Target, small nuclear ribonucleoprotein E from saccharomyceta: MTGRGGGGGGGRRVLLPPINMIFKLLQTNSTVSIWLYEQIAIRIEGKIRGFDEFMNLVIDDAIEVGQVTKTNETETRRPLGRILLKGDNVSLIQSLSG

Starting binder, a nanobody (VHH): QVQLVESGGGLVRTGGSLRLSCAASGSNLDVLEKKWYRQAPGLQREWIATILRSGRVFYASSVEGRFTGSRENEETVYLYLNNLEPEDTAVYYCEVLDMTNVRDYWGQGTQVTVSS

Structure prediction before any mutation:
């Protein structure tokens, strides 16, 4: 469906992080939370070690973070070490730096 | 078996130029990116540049504008070092990040020495 407010048939809003932002997160050694496509029970936290234009990511110090649910009242954290996330499984990259 | 060889280092005077090369090969190697690092005596290893599969290059601020990375082909990248200063003296390393085995591969390094 074309956009509202006059954003005609060719209109687009890029919701994916631009590659420059991923590079900046890597350069600043930021801790990120990575949201997975069609998987809401867990997220991956860690530091981006490498990437490409398809959002394939190598994550250092990766932690599997189990989300709080009705049946699980506390978040869980399981160390994973270094992992590869294929770009088609990555829906969002969020900086957790503070 | 992965083989990764840096070359092109040497002794140059301040203001000089060098071209470093990094050749990486091996069966089942699926390279995500190639990176250049350097390490001066007594200092920590410093990231210099990242060269993506597409040929796009990211640079550390300390070398941006003076160093240029490029991709020659699937196996080989270059780093052109221009306007060299004595503080650029270091062993320069290439790192390959491989998706097949999810690990880093490093060469032995190539020495760059810049005299005043």
């Amino acid at each position: 469906m074309t956009g509202r407010g006059g954003g005609g048939g060719g209109g687009r809003r890029v919701l994916l992080p631009p590659i420059n932002m991923i590079f900046k997160l890597l350069q600043t050694n930021s801790t990120v939370s990575i949201w997975l496509y069609e998987q809401i029970a867990i997220r991956i936290e860690g530091k981006i070690r490498g990437f490409d234009e398809f959002m394939n990511l190598v994550i250092d110090d990766a932690i599997e973070v189990g989300q709080v649910t009705k049946t699980n009242e506390t978040e869980t954290r399981r160390p994973l070490g270094r992992i590869l996330l294929k770009g088609d499984n990555v829906s969002l990259i969020q900086s957790l730096s503070g | 078996q992965v083989q990764l060889v840096e070359s092109g280092g040497g002794l140059v005077r301040t203001g000089g130029s060098l071209r470093l090369s990094c050749a990486a090969s091996g069966s089942n190697l699926d390279v995500l990116e190639k990176k250049w690092y350097r390490q001066a005596p007594g200092l920590q290893r410093e990231w210099i540049a990242t060269i993506l599969r597409s040929g796009r290059v990211f640079y550390a601020s300390s070398v941006e504008g003076r160093f240029t990375g490029s991709r020659e082909n699937e196996e080989t990248v270059y780093l052109y070092l221009n306007n060299l200063e004595p503080e650029d003296t270091a062993v320069y390393y290439c790192e390959v990040l491989d998706m097949t085995n999810v690990r880093d591969y490093w060469g032995q390094g190539t020495q760059v020495t810049v005299s005043s």

The target site spans a helical face (I19, N20, F23, L26, Q27), strands (R49 to D52, N56, V58, I83, L84) and loops (E53, F54, R82, K86). Numbering runs sequentially along each chain, without an antibody scheme. All structures here are modelled, so every effect on binding is a prediction, not a measurement.

## Mutant 1: position 99

Binder M99, in CDR3, rests against target N56 and L84. Consider M to E at position 99, which is predicted to worsen binding greatly. No reliable complex emerges, so contacts cannot explain the loss. Trading a nonpolar contact for a charge may be costly in this sequence.

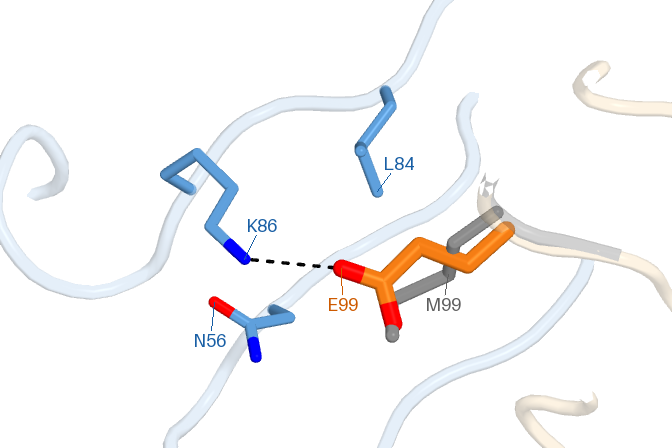
M to E at position 99 near target N56, L84 and K86, with the old side chain gray, the new one orange and target residues blue. Throughout, dashed lines are the polar contacts of just the one model drawn; the text follows the consensus of the predictions, so the two can differ.

## Mutant 2: position 33

E to M at position 33 replaces a CDR1 glutamate that only grazes target R49, G50 and F51. This variant is predicted to bind far better and becomes the best design so far. M33 settles against target L26 and G50, while binder T50 gains target F23 and binder F58 gains target N20. A flexible, nonpolar side chain probably suits this leucine and glycine surface better than a carboxylate.

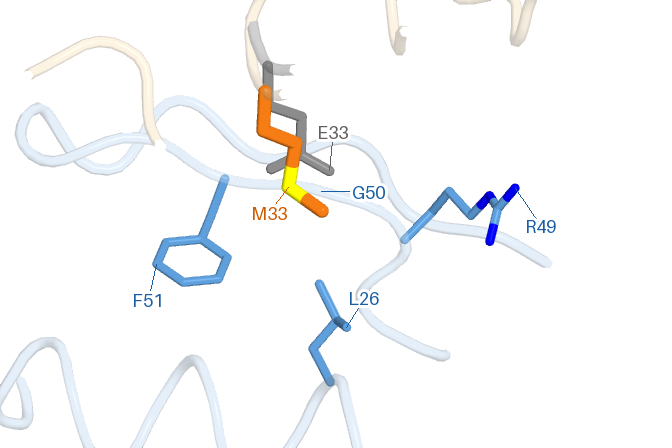
E to M at position 33, with target L26, R49, G50 and F51.

## Mutant 3: positions 58 and 95

F to M at position 58 comes with E to T at position 95. Binder F58 touches target N20 and F23, and binder E95 forms a salt bridge with target R49. The predicted direction for binding is downward, and both are dropped. M58 keeps only F23, and T95 makes no lasting contact. Losing the ring, the bridge or both could be responsible.

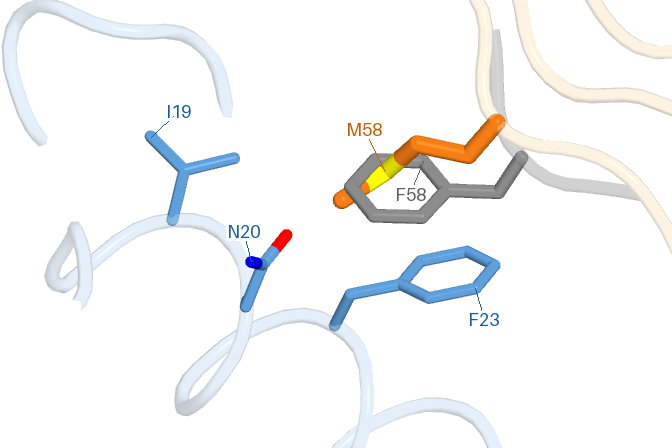
F to M at position 58, with target I19, N20 and F23.

## Mutant 4: positions 29, 33 and 103

The mutations are L to V at position 29, M to Q at position 33 and R to E at position 103. Binder L29 has no stable contact, M33 meets target L26 and G50, and binder R103 brushes target R82. Introduced together, they impair predicted binding and are not kept. Q33 touches target G50 and F51 and hydrogen bonds to the F51 backbone, but lets go of L26. That lost nonpolar contact may matter, though its effect is not isolated.

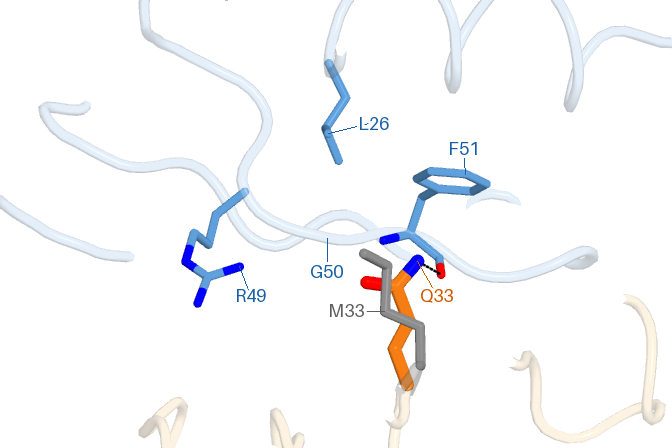
M to Q at position 33, with target L26, R49, G50 and F51.

## Mutant 5: position 33

Binder M33 lies against target L26 and G50. Consider M to R at position 33, which is expected to weaken binding sharply, so M33 stays. The model cannot place this mutant reliably. Arginine plausibly fits poorly by a nonpolar patch with target R49 nearby.

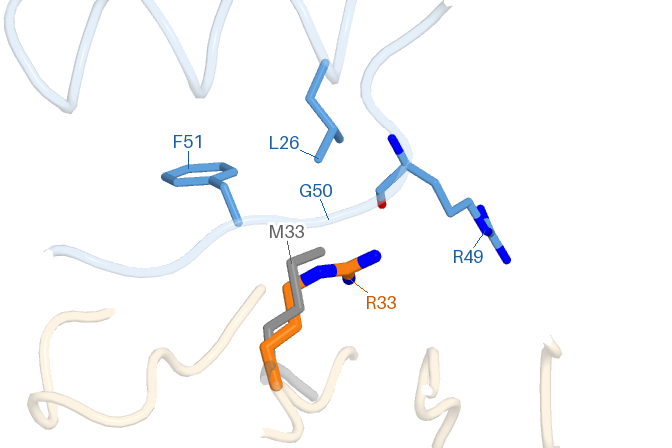
M to R at position 33, laid onto the earlier design's pose, with target L26, R49, G50 and F51.

## Mutant 6: position 99

M to N at position 99 shortens the side chain touching target N56 and L84. The variant is predicted to bind far worse and is discarded. N99 retains L84 but loses N56, and binder M33 shifts from target L26 to F51. A short, neutral amide may lack the reach this position needs.

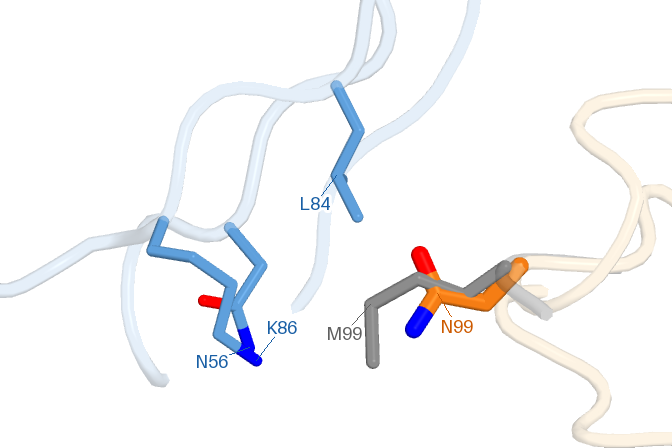
M to N at position 99, with target N56, L84 and K86.

## Mutant 7: positions 98, 99 and 101

This mutant combines D to N at position 98, M to E at position 99 and N to D at position 101. Of the old residues, only M99 steadily touches the target, at N56 and L84. Predicted binding moves upward, making this the best design so far.

E99 keeps target L84 and forms a salt bridge with K86, despite lying near the target's acidic D52. Binder N98 and D101 make no lasting contact. The bridge may help, yet E99 alone fares very badly in mutant 1. Its value seems to depend on the altered neighbours, on binder M33, or on both.

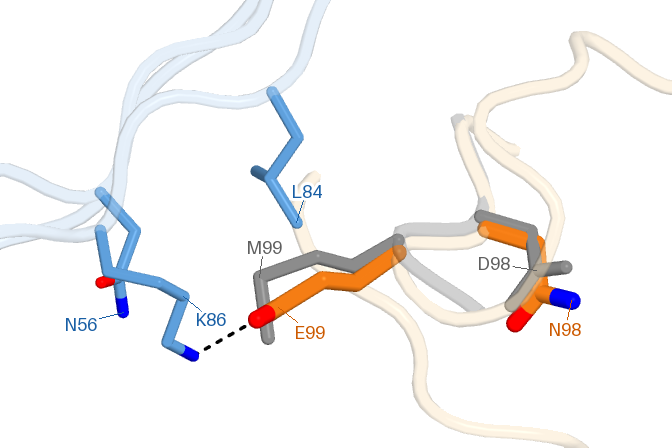
M to E at position 99 and D to N at position 98, with target N56, L84 and K86.

## Mutant 8: positions 100 and 102

T to P at position 100 accompanies V to T at position 102. Binder T100 has no stable contact, while V102 touches target V58 and R82, with a backbone hydrogen bond to R82. In this binder, the pair has little effect on predicted binding and is not adopted. T102 preserves those contacts and adds target L84, probably because threonine resembles valine in shape.

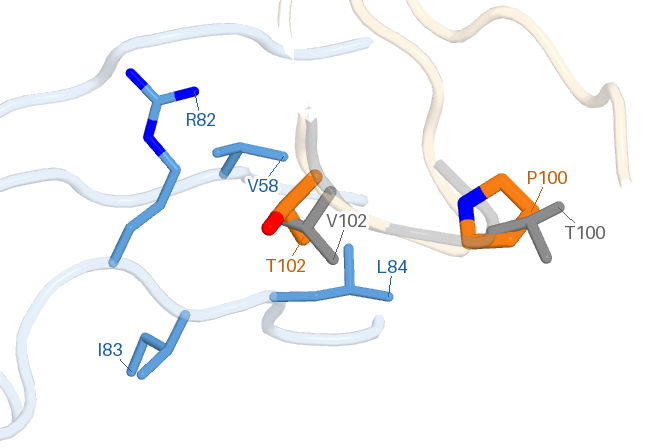
V to T at position 102 and T to P at position 100, with target V58, R82, I83 and L84.

## Mutant 9: positions 29, 100 and 102

Consider L to V at position 29, T to P at position 100 and V to T at position 102, where only V102 holds the target, at V58 and R82. Predicted binding stays about level, and none is kept. T102 again adds target L84. Binder V29 and P100 form no persistent contacts, which may explain the tolerance.

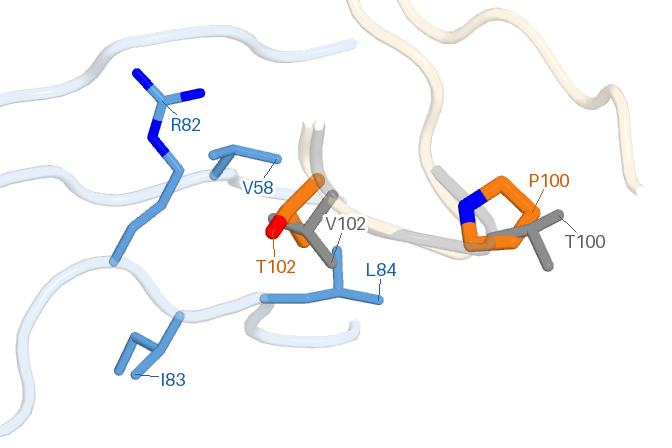
V to T at position 102 and T to P at position 100, beside target V58, R82, I83 and L84.

## Mutant 10: positions 97, 103 and 104

The mutations are L to F at position 97, R to F at position 103 and D to F at position 104. L97 covers target R49, G50 and V58, R103 skims target R82, and D104 forms salt bridges with both target arginines. The variant is predicted to bind far worse and is dropped. Its placement is uncertain, but crowding and lost charge pairing are plausible causes.

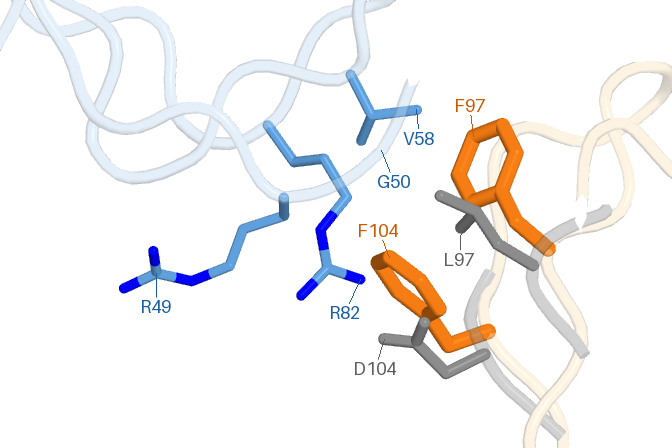
L to F at position 97 and D to F at position 104, with target R49, G50, V58 and R82.

## Mutant 11: position 32

L to G at position 32 removes a side chain lying across target G50, F51 and D52. The predicted direction is steeply downward, so L32 stays. Glycine makes no stable contact, and the salt bridge from binder R53 to target D52 disappears, as does the contact of binder E99 with target L84. The leucine may seat the surrounding loops.

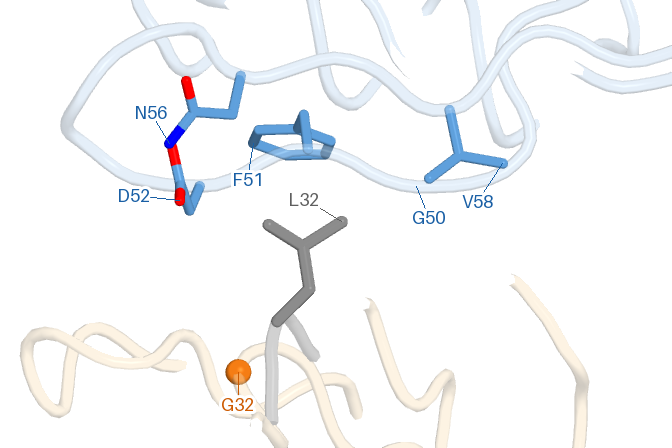
L to G at position 32, with target G50, F51, D52, N56 and V58.

## Mutant 12: positions 57 and 102

V to T at position 57 changes a residue without steady contacts, and V to T at position 102 changes one touching target V58 and R82. Introduced together, they leave predicted binding about the same and are not carried forward. T57 stays unengaged, and T102 keeps valine's contacts, including the backbone hydrogen bond to R82, which probably works with either side chain.

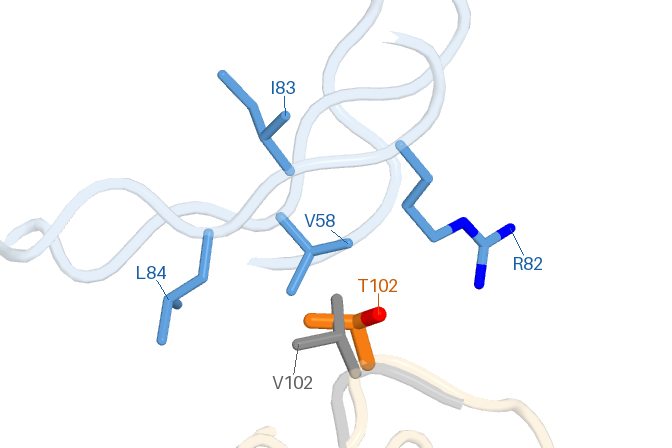
V to T at position 102, with target V58, R82, I83 and L84.

## Mutant 13: positions 53, 56 and 104

Binder R53 pairs with target D52, binder R56 hydrogen bonds to target N20, and binder D104 pairs with target R49 and R82. Consider R to E at position 53, R to Q at position 56 and D to S at position 104, which together greatly worsen predicted binding and are discarded. All three new residues make only glancing contact. Lost salt bridges are a likely cause, though no single mutation can be blamed.

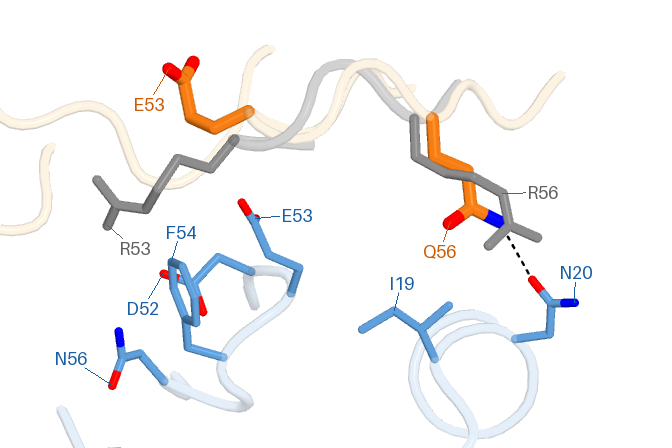
R to Q at position 56 and R to E at position 53, with target residues including N20, D52 and E53.

## Mutant 14: positions 34 and 54

K to W at position 34 joins S to H at position 54. Binder K34 has no lasting contact, and S54 hydrogen bonds to target E53. The variant is predicted to bind better and becomes the best design so far. H54 lies against target E53 and F54 and makes a backbone hydrogen bond with E53, as binder R53 and G55 now also do. A snugger CDR2 may explain the gain, although W34, without steady target contact, could help indirectly.

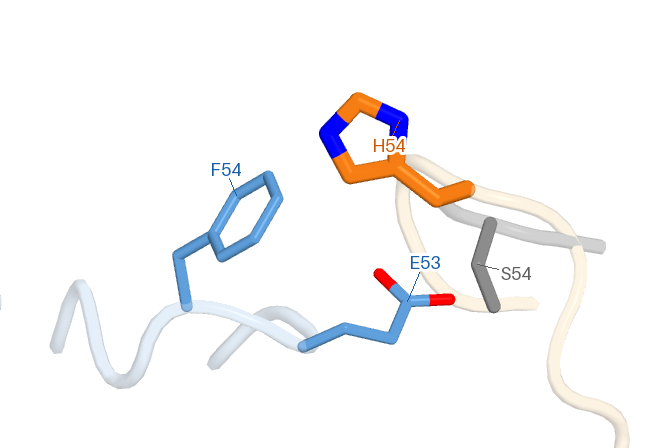
S to H at position 54, with target E53 and F54.

## Mutant 15: positions 32, 58 and 104

The mutations are L to S at position 32, F to M at position 58 and D to E at position 104. L32 touches target G50 to D52 and N56, F58 touches target N20 and F23, and D104 bridges target R49 and R82. Predicted binding falls sharply, and none is kept. No dependable complex is available to explain it, but the result echoes earlier losses involving these positions.

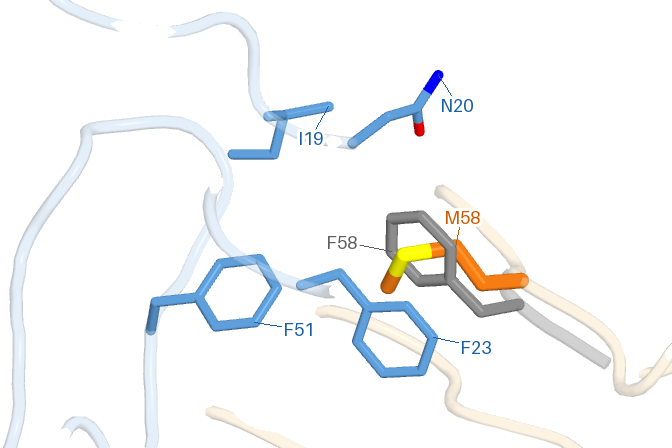
F to M at position 58, with target I19, N20, F23 and F51.

## Mutant 16: positions 35 and 97

K to D at position 35 reverses a positive charge near target R49, and L to E at position 97 replaces the leucine on target R49, G50 and V58. In this binder, they severely impair predicted binding and are dropped. The model finds no convincing arrangement. Burying a charge in place of leucine may outweigh any relief of repulsion.

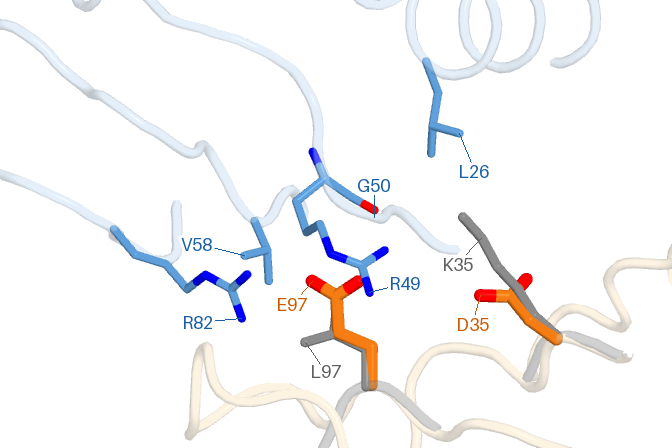
L to E at position 97 and K to D at position 35, laid onto the earlier design's pose, with target residues including R49, G50 and V58.

## The resulting design

Mutant 14 is the best overall: QVQLVESGGGLVRTGGSLRLSCAASGSNLDVLMWKWYRQAPGLQREWIATILRHGRVFYASSVEGRFTGSRENEETVYLYLNNLEPEDTAVYYCEVLNETDVRDYWGQGTQVTVSS

It carries the new residues M33, W34, H54, N98, E99 and D101. Its interface is modelled with confidence, and it is predicted to bind far better than the start.

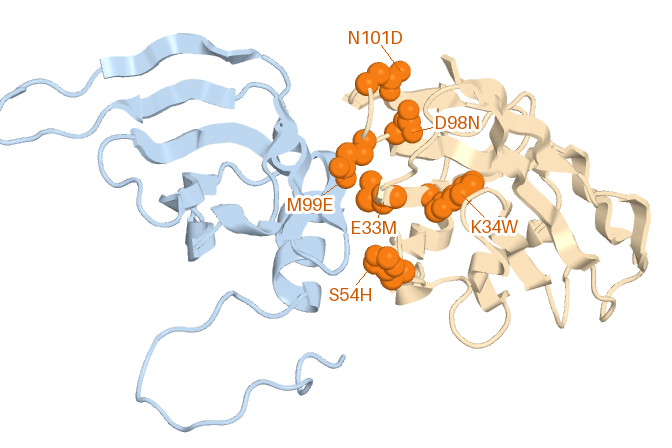
The final complex, with the target pale blue, the binder pale orange and side chains that differ from the start as orange spheres.

## What this target wants

The predictions favor a nonpolar centre, with binder L32, M33 and L97 covering target L26, G50, F51 and V58. Beside it, the binder's aromatic W47 and F58 meet target F23, though W47 is never varied.

Around that centre they favor complementary charges: binder E95 and D104 at target R49, D104 also at target R82, and binder R53 at target D52. Binder E99 at target K86 and binder H54 at target E53 and F54 are favored too, but are supported only alongside their companion mutations.

Binder position 102 accepts valine or threonine, and the changes tried at 29, 57 and 100 appear tolerated. The predictions argue against charge at 33, glycine at 32 and asparagine at 99. Less directly, from combined mutations, they argue against bulk or charge at 97, losing the ring at 58, and removing the salt bridges.